# Substitutions in a minibinder against TrmJ

The target was tRNA (cytidine/uridine-2'-O-)-methyltransferase TrmJ from Pseudomonadota.

Target sequence: MTLDSVRVILVRPTHPGNIGAAARAMANMGLENLCLVEPRTFPSPEALARAAGAEWLLSTARVCETLDEAVAECGLVIGSSARHRTVRWPVLEPESAMALAYRASQKGNVALVFGQEASGLTNEELERCQVHVRIPVNPAFPSVNLAAAVIVLAYELKKAEAQCGGCDITLAATDSAEADAESFATAENVQRFFVHLETVLREIGFLKSPSEKLLRKVKRIFSRTPLLEDDINILRGVLSAVQGHKAQPRGKSRIR

Starting binder sequence: MDDDDDEARIAALIELLLGFLIAHIERTEDPEDQEERYEALEEVIDEAEDDFDPSPADRRAYRAARRAARAAMRRRRRRRR

The predicted pose of the binder on its target:
Amino acid sequence: MTLDSVRVILVRPTHPGNIGAAARAMANMGLENLCLVEPRTFPSPEALARAAGAEWLLSTARVCETLDEAVAECGLVIGSSARHRTVRWPVLEPESAMALAYRASQKGNVALVFGQEASGLTNEELERCQVHVRIPVNPAFPSVNLAAAVIVLAYELKKAEAQCGGCDITLAATDSAEADAESFATAENVQRFFVHLETVLREIGFLKSPSEKLLRKVKRIFSRTPLLEDDINILRGVLSAVQGHKAQPRGKSRIR
Amino acid sequence: MDDDDDEARIAALIELLLGFLIAHIERTEDPEDQEERYEALEEVIDEAEDDFDPSPADRRAYRAARRAARAAMRRRRRRRR
Repeated sequence: MTLDSVRVILVRPTHPGNIGAAARAMANMGLENLCLVEPRTFPSPEALARAAGAEWLLSTARVCETLDEAVAECGLVIGSSARHRTVRWPVLEPESAMALAYRASQKGNVALVFGQEASGLTNEELERCQVHVRIPVNPAFPSVNLAAAVIVLAYELKKAEAQCGGCDITLAATDSAEADAESFATAENVQRFFVHLETVLREIGFLKSPSEKLLRKVKRIFSRTPLLEDDINILRGVLSAVQGHKAQPRGKSRIR
Repeated sequence: MDDDDDEARIAALIELLLGFLIAHIERTEDPEDQEERYEALEEVIDEAEDDFDPSPADRRAYRAARRAARAAMRRRRRRRR
């Protein structure tokens, strides 16, 4: 089940009716993994009523305290943005974003993240997303209801699945060792890497100032393009060797 | 702890980290985002030289990274026509 790897995440949803409507939209398109980050009111009779046949999605929904918790095991995190931003970010149209999401779902977990109804995702929340998607809308009436945004992206994802549906035998025969070699690192492993990096950089004196400005700039370079699991493994091996716990890769120092 | 060994380990880490940063930026498909990331890399190097007391080996690594970033940005600008 390829779409089982896709998780819909609603961040700080304020209207329980929208949670129910989003669950129904998910069910229409075959998405079954709902996660709620800090919902204002949940569970709720209004959410159940609006789910209308998809109540089982609400009963199995995961409730998280933070977005980091919700995406911890995801290798690709796609954020939905309803508005133009003054900050330049790689932004895809729904069709391209969901084609990418479908391909990534063959190699690991994918998160589709939707922000609060009135304000969308904050800048801090967008920093957790490697890819941003924007639904093209009438600029005179740009606000899209949360459940409507969900069904637009879920439909494009369903469409991407249909265009590639003949590849199921490849999924069943996939060698996990080859998939791991090209797999994106999970958000949790990326966070562990950043903690490790900060520790070592402070130990060697690279981060002397109490300001975290430098570390944030380094994180930005890494966080807007998905990191590969193999790259993180190599980097952590080097960090450990600097701490004196593992041998460094010997290739560069072999002659010297 | 041997000071020469520590300095060599730190220089190796900095060189490898800068190389991975450049390789990571090169995987960015959007040319404007890639240019923005190379600008951020130069800012990281500038701040490191201000706050971190770099060895001569560290300074060589910083100069090499700056040259690579600028060369990559020139190639992208010429190719976008």

All structures and binding outcomes described here were computed, not measured.

## E15K, E43R and F52Y

In the starting binder, the first baseline, E43 formed a salt bridge with target K217, F52 rested on target G205 and F206, and E15 had no consistent partner. The mutant underperformed in silico and could not be placed reliably on the target. Arginine facing K217 may have turned attraction into repulsion, though its effect was not isolated.

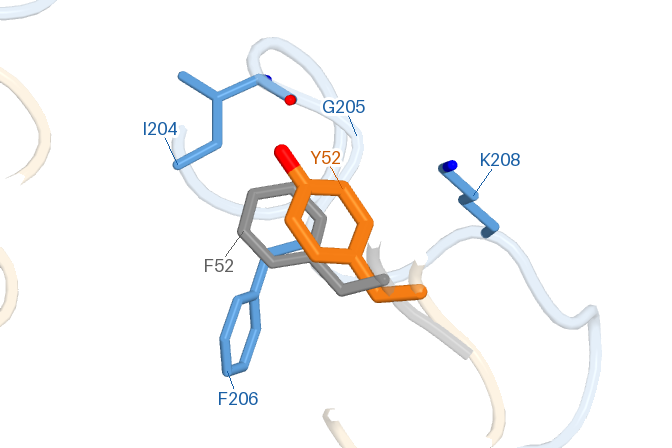
F52Y overlaid on the earlier pose near target G205 and F206, with the old side chain gray, the new one orange and target residues blue. In every panel, a dashed line is a polar contact in that particular model; the discussion ignores those that don't recur across predictions.

## L16W, H24W and E43Y

Binder L16 touched target V238, H24 hydrogen-bonded to the target backbone at F222 and T225, and E43 paired with target K217. These substitutions were predicted to weaken binding. No dependable pose emerged, perhaps because two tryptophans crowded the interface while a salt bridge was removed.

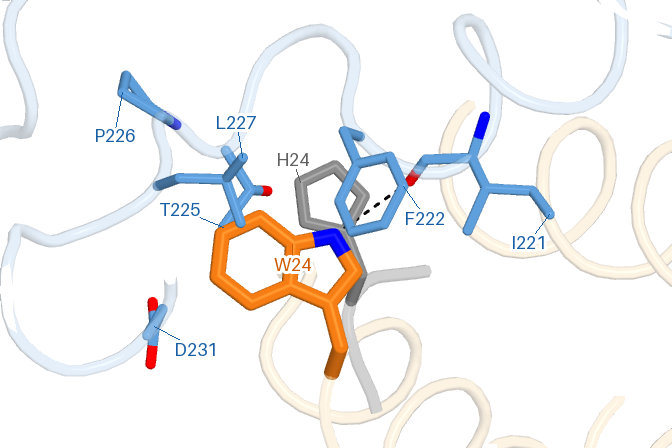
H24W beside target F222, T225 and L227.

## R9A and E36A

Binder R9 grazed target A241 and V242, while E36 formed a salt bridge with target R224. The double alanine mutant underperformed in silico. Its placement was uncertain, and trimming both side chains may have left too little to reach the target.

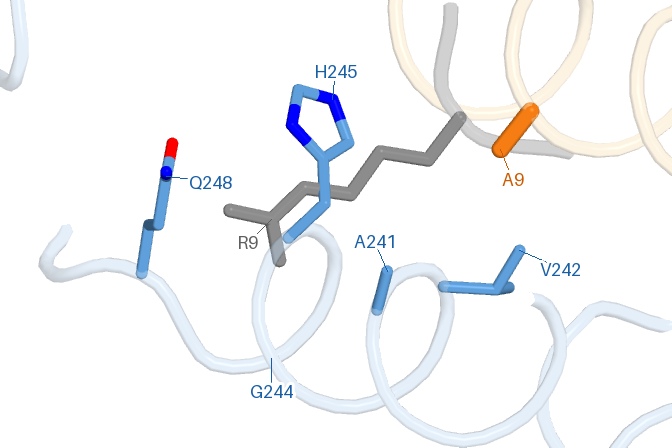
R9A near target A241, V242 and H245.

## I10L and A12L

Binder I10 lay against target I204, and A12 made no lasting contact. The pair was predicted to weaken binding, leaving no trustworthy pose. The original contacts did not explain why such mild changes hurt.

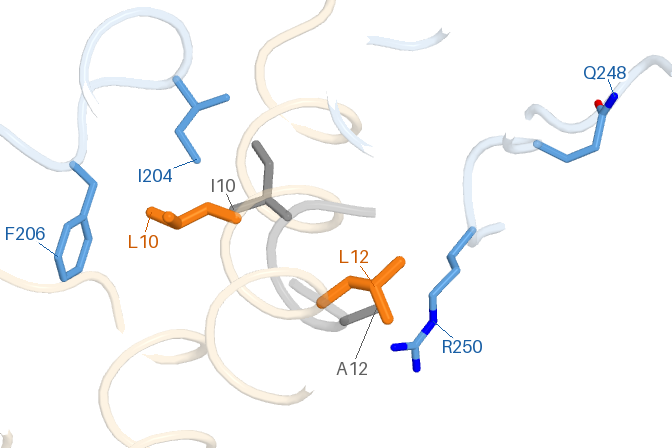
I10L and A12L with target I204, F206 and R250.

## F20V, E32L and E36D

Binder F20 covered target D231, I234 and L235, E36 paired with target R224, and E32 had no regular partner. In silico, this mutant underperformed the baseline. Its binding mode was unresolved, but valine plausibly covered less of the target helix than an aromatic ring.

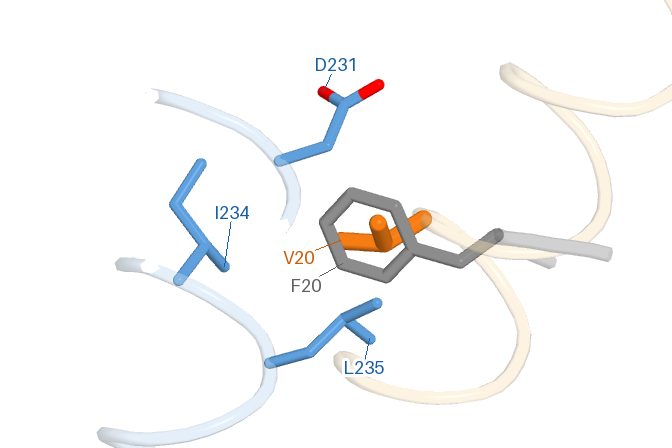
F20V facing target D231, I234 and L235.

## R9I, L13F and R27N

On the binder's first helix, R9 brushed target A241 and V242, L13 met target L239 and V242, and R27 touched target L228. The prediction was weaker binding, with no reliable pose. Phenylalanine may have been too bulky at position 13, or either arginine may have been missed.

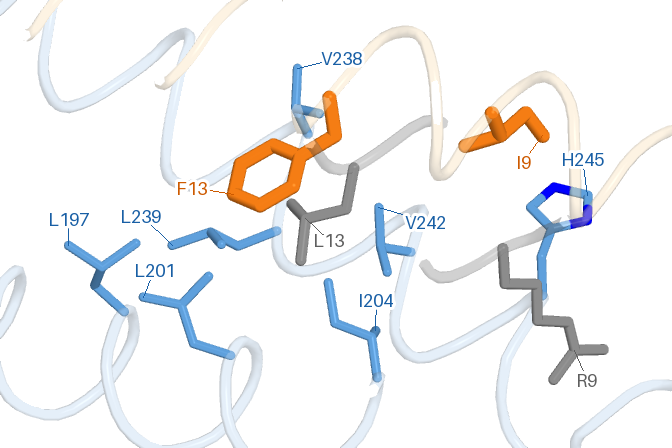
L13F and R9I near target L239, V242 and H245.

## F20L, L21K and E47P

Binder F20 contacted target D231, I234 and L235, L21 sat against target I221 and F222, and E47 paired with target K213 and K217. The mutant underperformed in silico and found no convincing placement. A charge on a hydrophobic patch and a proline within a helix were both likely liabilities.

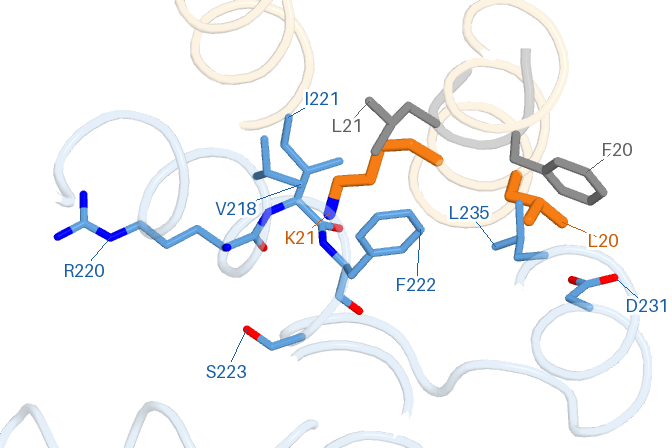
L21K and F20L overlaid on the earlier pose beside target I221, F222 and L235.

## L13Q, A40G and E47Q

Binder L13 touched target L239 and V242, A40 met target I221, and E47 formed salt bridges with target K213 and K217. Binding was predicted to weaken. With the pose unresolved, possible causes included added polarity at 13, a helix loosened by glycine and the lost charge at 47.

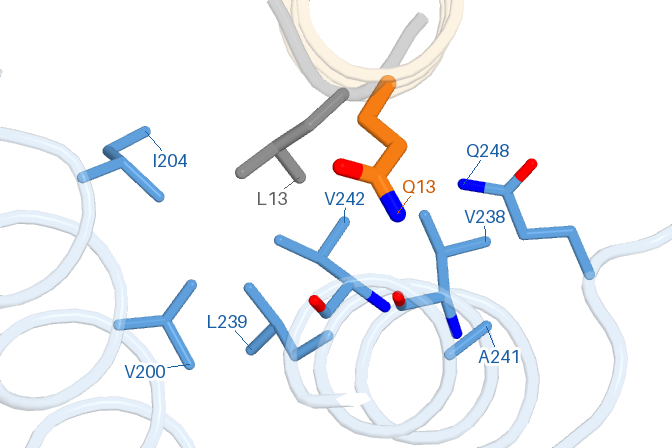
L13Q overlaid on the earlier pose near target L239 and V242.

## D30V, E36Q and E43Q

Binder E36 and E43 paired with target R224 and K217 respectively, whereas D30 sat in a loop without a steady partner. This mutant underperformed in silico, and its position was uncertain. Removing three acids probably reduced attraction to this basic stretch of the target.

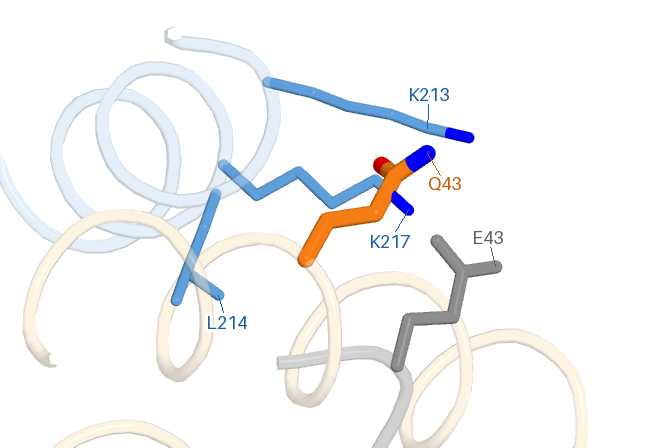
E43Q overlaid on the earlier pose by target K213, L214 and K217.

## R9F, A40P and E43D

Binder R9 skimmed target A241 and V242, A40 touched target I221, and E43 paired with target K217. Together the substitutions were predicted to weaken binding. No clear pose remained, and proline, which lacks the backbone hydrogen-bond donor a helix needs, was a likely cause.

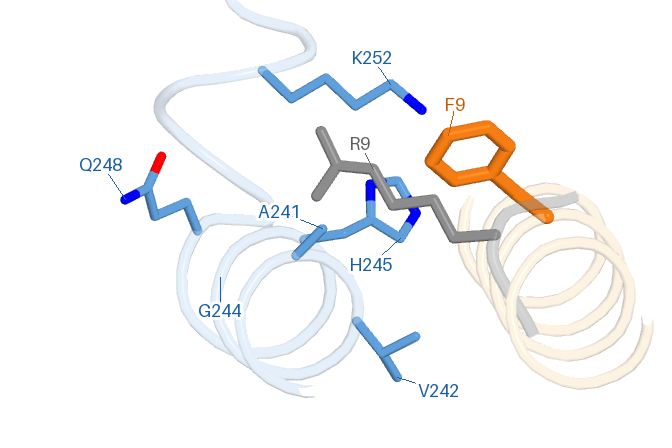
R9F near target V242, H245 and Q248.

## H24F, E36Y and D51Q

Binder H24 lay among target F222, T225 and L227, hydrogen-bonding to the backbone of the first two. Binder E36 paired with target R224, and D51 grazed target K208. The mutant outperformed the baseline in silico by a wide margin, and all three substitutions were carried forward.

Binder F24 nestled against target I221, F222 and L227, and Y36 lay along target R224. Binder Q51 made a backbone hydrogen bond with target K208 and also hydrogen-bonded to target S211. Elsewhere, binder R37 was no longer close to the like charge of target R224. Hydrophobic packing, new hydrogen bonds and reduced repulsion may together have outweighed the polar contacts surrendered, but no single substitution could be credited.

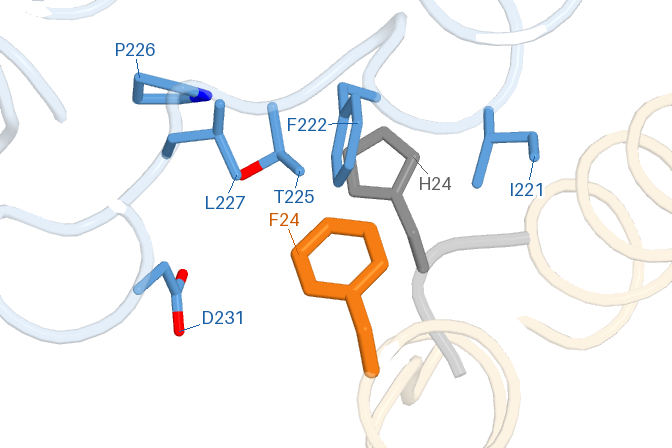
H24F among target I221, F222 and L227.

## D2W and R37N

In the new baseline, binder D2 had no stable contact, while R37 hydrogen-bonded to the target backbone at I221 and S223. Predicted binding was essentially unchanged, so neither substitution was kept. Binder W2 brushed target E203, and N37 touched target R224 and hydrogen-bonded to target T225, apparently trading one set of contacts for a comparable one.

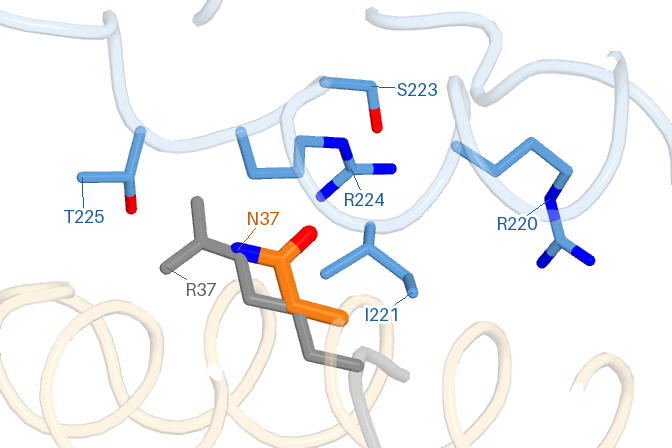
R37N beside target I221, R224 and T225.

## R27D, D33S and E47N

Binder R27 and D33 formed salt bridges with target D231 and R224 respectively, and E47 lay against target K213, L214 and K217. The mutant underperformed severely in silico, without a credible pose. Aspartate at 27 probably repelled target D231, and neutralizing position 47 beside two lysines may have added to the cost.

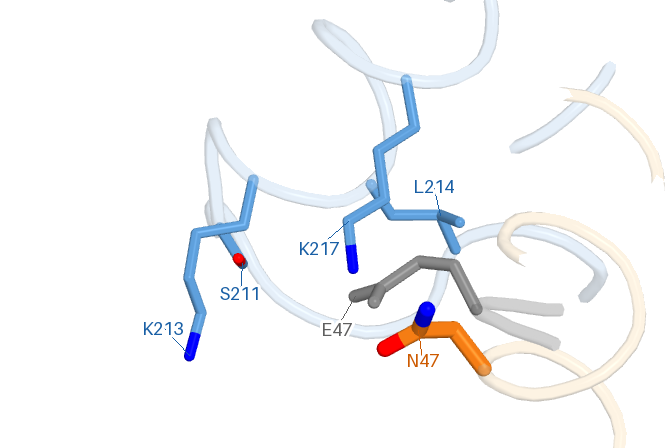
E47N near target K213, L214 and K217.

## L17D, R37K and V44A

Binder L17 lightly touched target L197, L235 and V238, R37 bonded to the target backbone at I221 and S223, and V44 met target L214, K217 and V218. These substitutions were predicted to weaken binding greatly.

The binder shifted, leaving D17 skimming target I204 and K246. Binder K37 touched target I221 without the backbone bonds, and A44 met target F206, K217 and V218. An acid facing hydrophobic residues may have forced the move. Losing arginine seemed a lesser cause, since R37N had been tolerated.

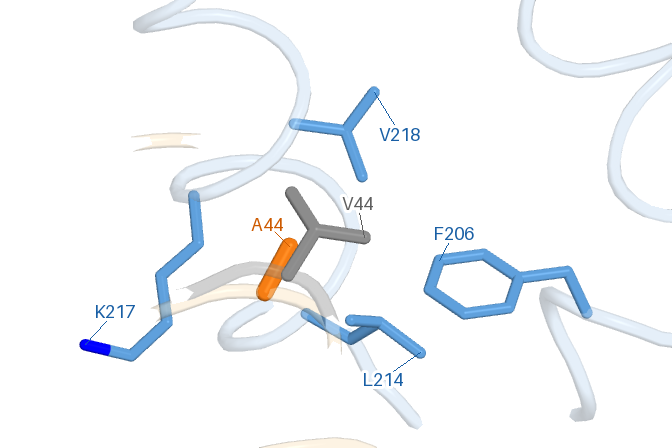
V44A with the old binder overlaid on the new pose, near target F206, K217 and V218.

## F20Y, L21D and L41M

Binder F20 contacted target F222, D231, I234 and L235, L21 met target I221 and F222, and L41 also touched target I221. In silico, the mutant underperformed by a large margin. Binder Y20 retained only target F222 and L235, D21 kept only target I221, and M41 had no lasting contact. As with L21K, charge on this hydrophobic patch was the likeliest problem.

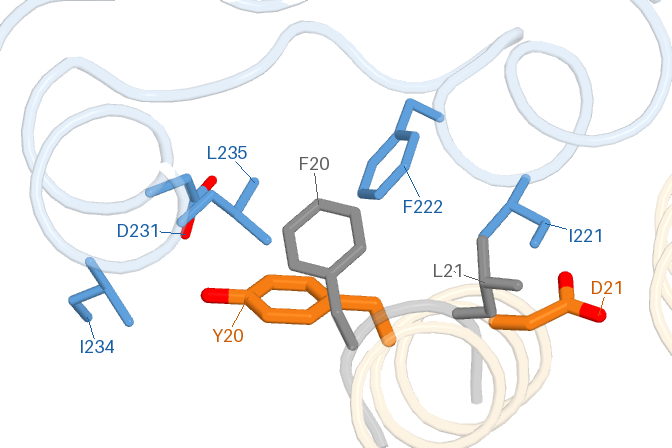
F20Y and L21D with the old binder overlaid on the new pose, beside target I221, F222 and L235.

## I10N and E47D

Binder I10 rested on target I204 and F206, and E47 on target K213, L214 and K217. The pair was predicted to strengthen binding, and this mutant became the baseline.

In a shifted pose, binder N10 still touched target I204 and added a hydrogen bond to target K246, while D47 formed a salt bridge with target K217. Binder R9 now hydrogen-bonded to the target backbone at K246 and Q248. These polar links may have more than repaid the packing lost by binder L16 and F20.

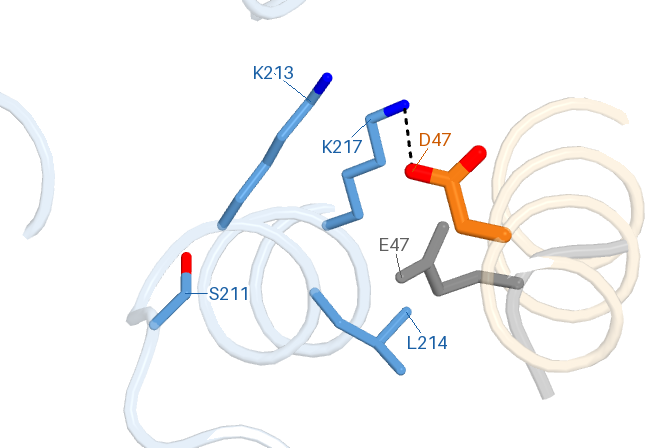
E47D beside target K213, L214 and K217.

## L13A and L17F

Binder L13 touched target I204, V242 and K246, and L17 lay against target L201 and L239. The mutant roughly matched the baseline in silico and was not adopted. Binder A13 kept only target I204, while F17 met target L197 and L201. The larger ring may have compensated for the smaller side chain one helical turn away.

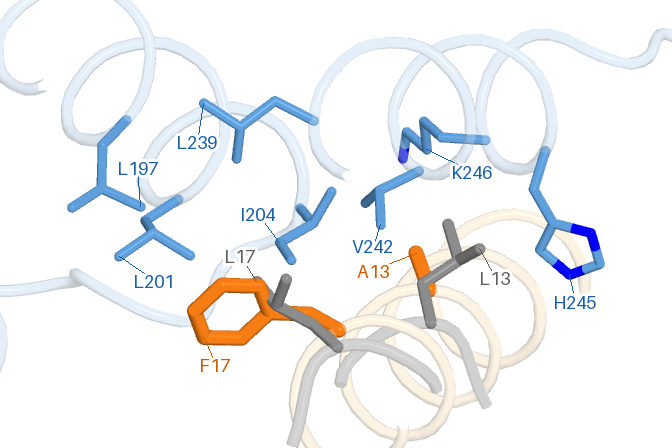
L17F and L13A near target L197, L201 and I204.

## L16M, D33I and D53G

Binder L16 grazed target V242, D33 lay against target R224 and T225 with a salt bridge to the arginine, and D53 had no steady partner. The mutant outperformed the baseline in silico, and its substitutions were kept.

Binder M16 made fuller contact with target V242, and I33 preserved the packing on target R224 and T225 without the salt bridge. Binder G53 brushed target K208, and neighboring P54 settled against that lysine. Methionine's reach and a more flexible loop may have helped, though the contributions were not separated.

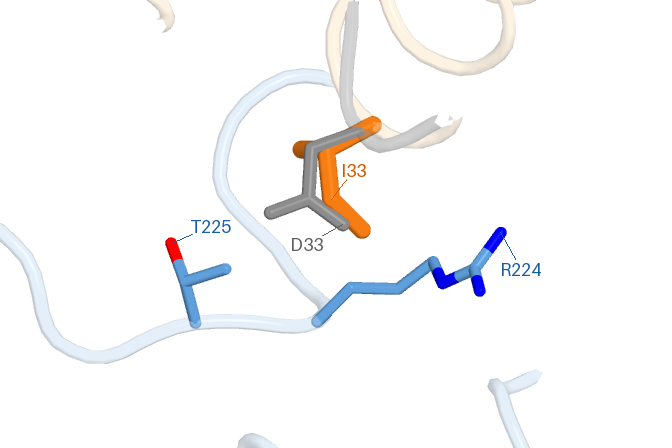
D33I against target R224 and T225.

## What the predictions favored

The best design combined I10N, L16M, H24F, D33I, E36Y, E47D, D51Q and D53G, and it far outperformed the starting binder in silico.

Final binder sequence: MDDDDDEARNAALIEMLLGFLIAFIERTEDPEIQEYRYEALEEVIDDAEDQFGPSPADRRAYRAARRAARAAMRRRRRRRR

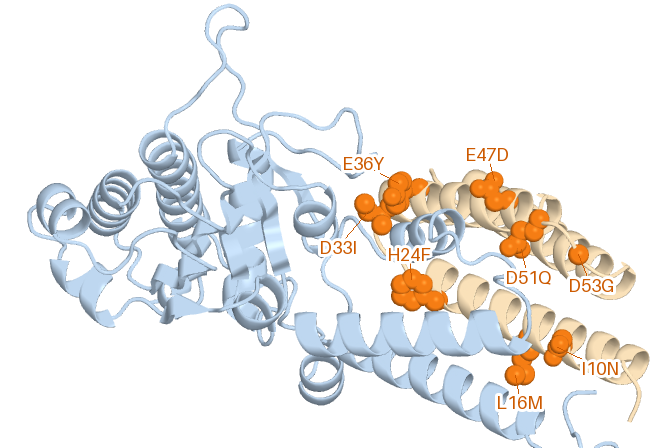
The whole final complex, with the target pale blue, the binder pale orange and side chains that differ from the start as orange spheres.

Because every mutant carried several substitutions, preferences at single positions remained inferences. The predictions favored a hydrophobic center, with binder L13, I14, M16, L17, F20, L21 and F24 covering a target surface that included L201, I204, F206, F222, L227, V238 and V242. Phenylalanine appeared to suit position 24, and flexible methionine position 16. On the second helix, nonpolar A40, L41 and V44 extended this cover to target L214, V218 and I221.

Around that center, the predictions favored complementary charges and hydrogen bonds. Binder R27 paired with target D230 and D231, E43 with target R220, and D47 with target K217. Binder R9 and N10 hydrogen-bonded around target K246, and Q51 to the target backbone at F206 and K208. Target R224 did not seem to require an acidic partner, as binder I33 and Y36 packed against it instead.

The predictions disfavored mutants with charge at binder positions 17 or 21, tryptophans at 16 and 24, or proline or glycine within the second helix. They also went against every mutant that replaced R9, F20, R27 or E43, or removed the negative charge at 47.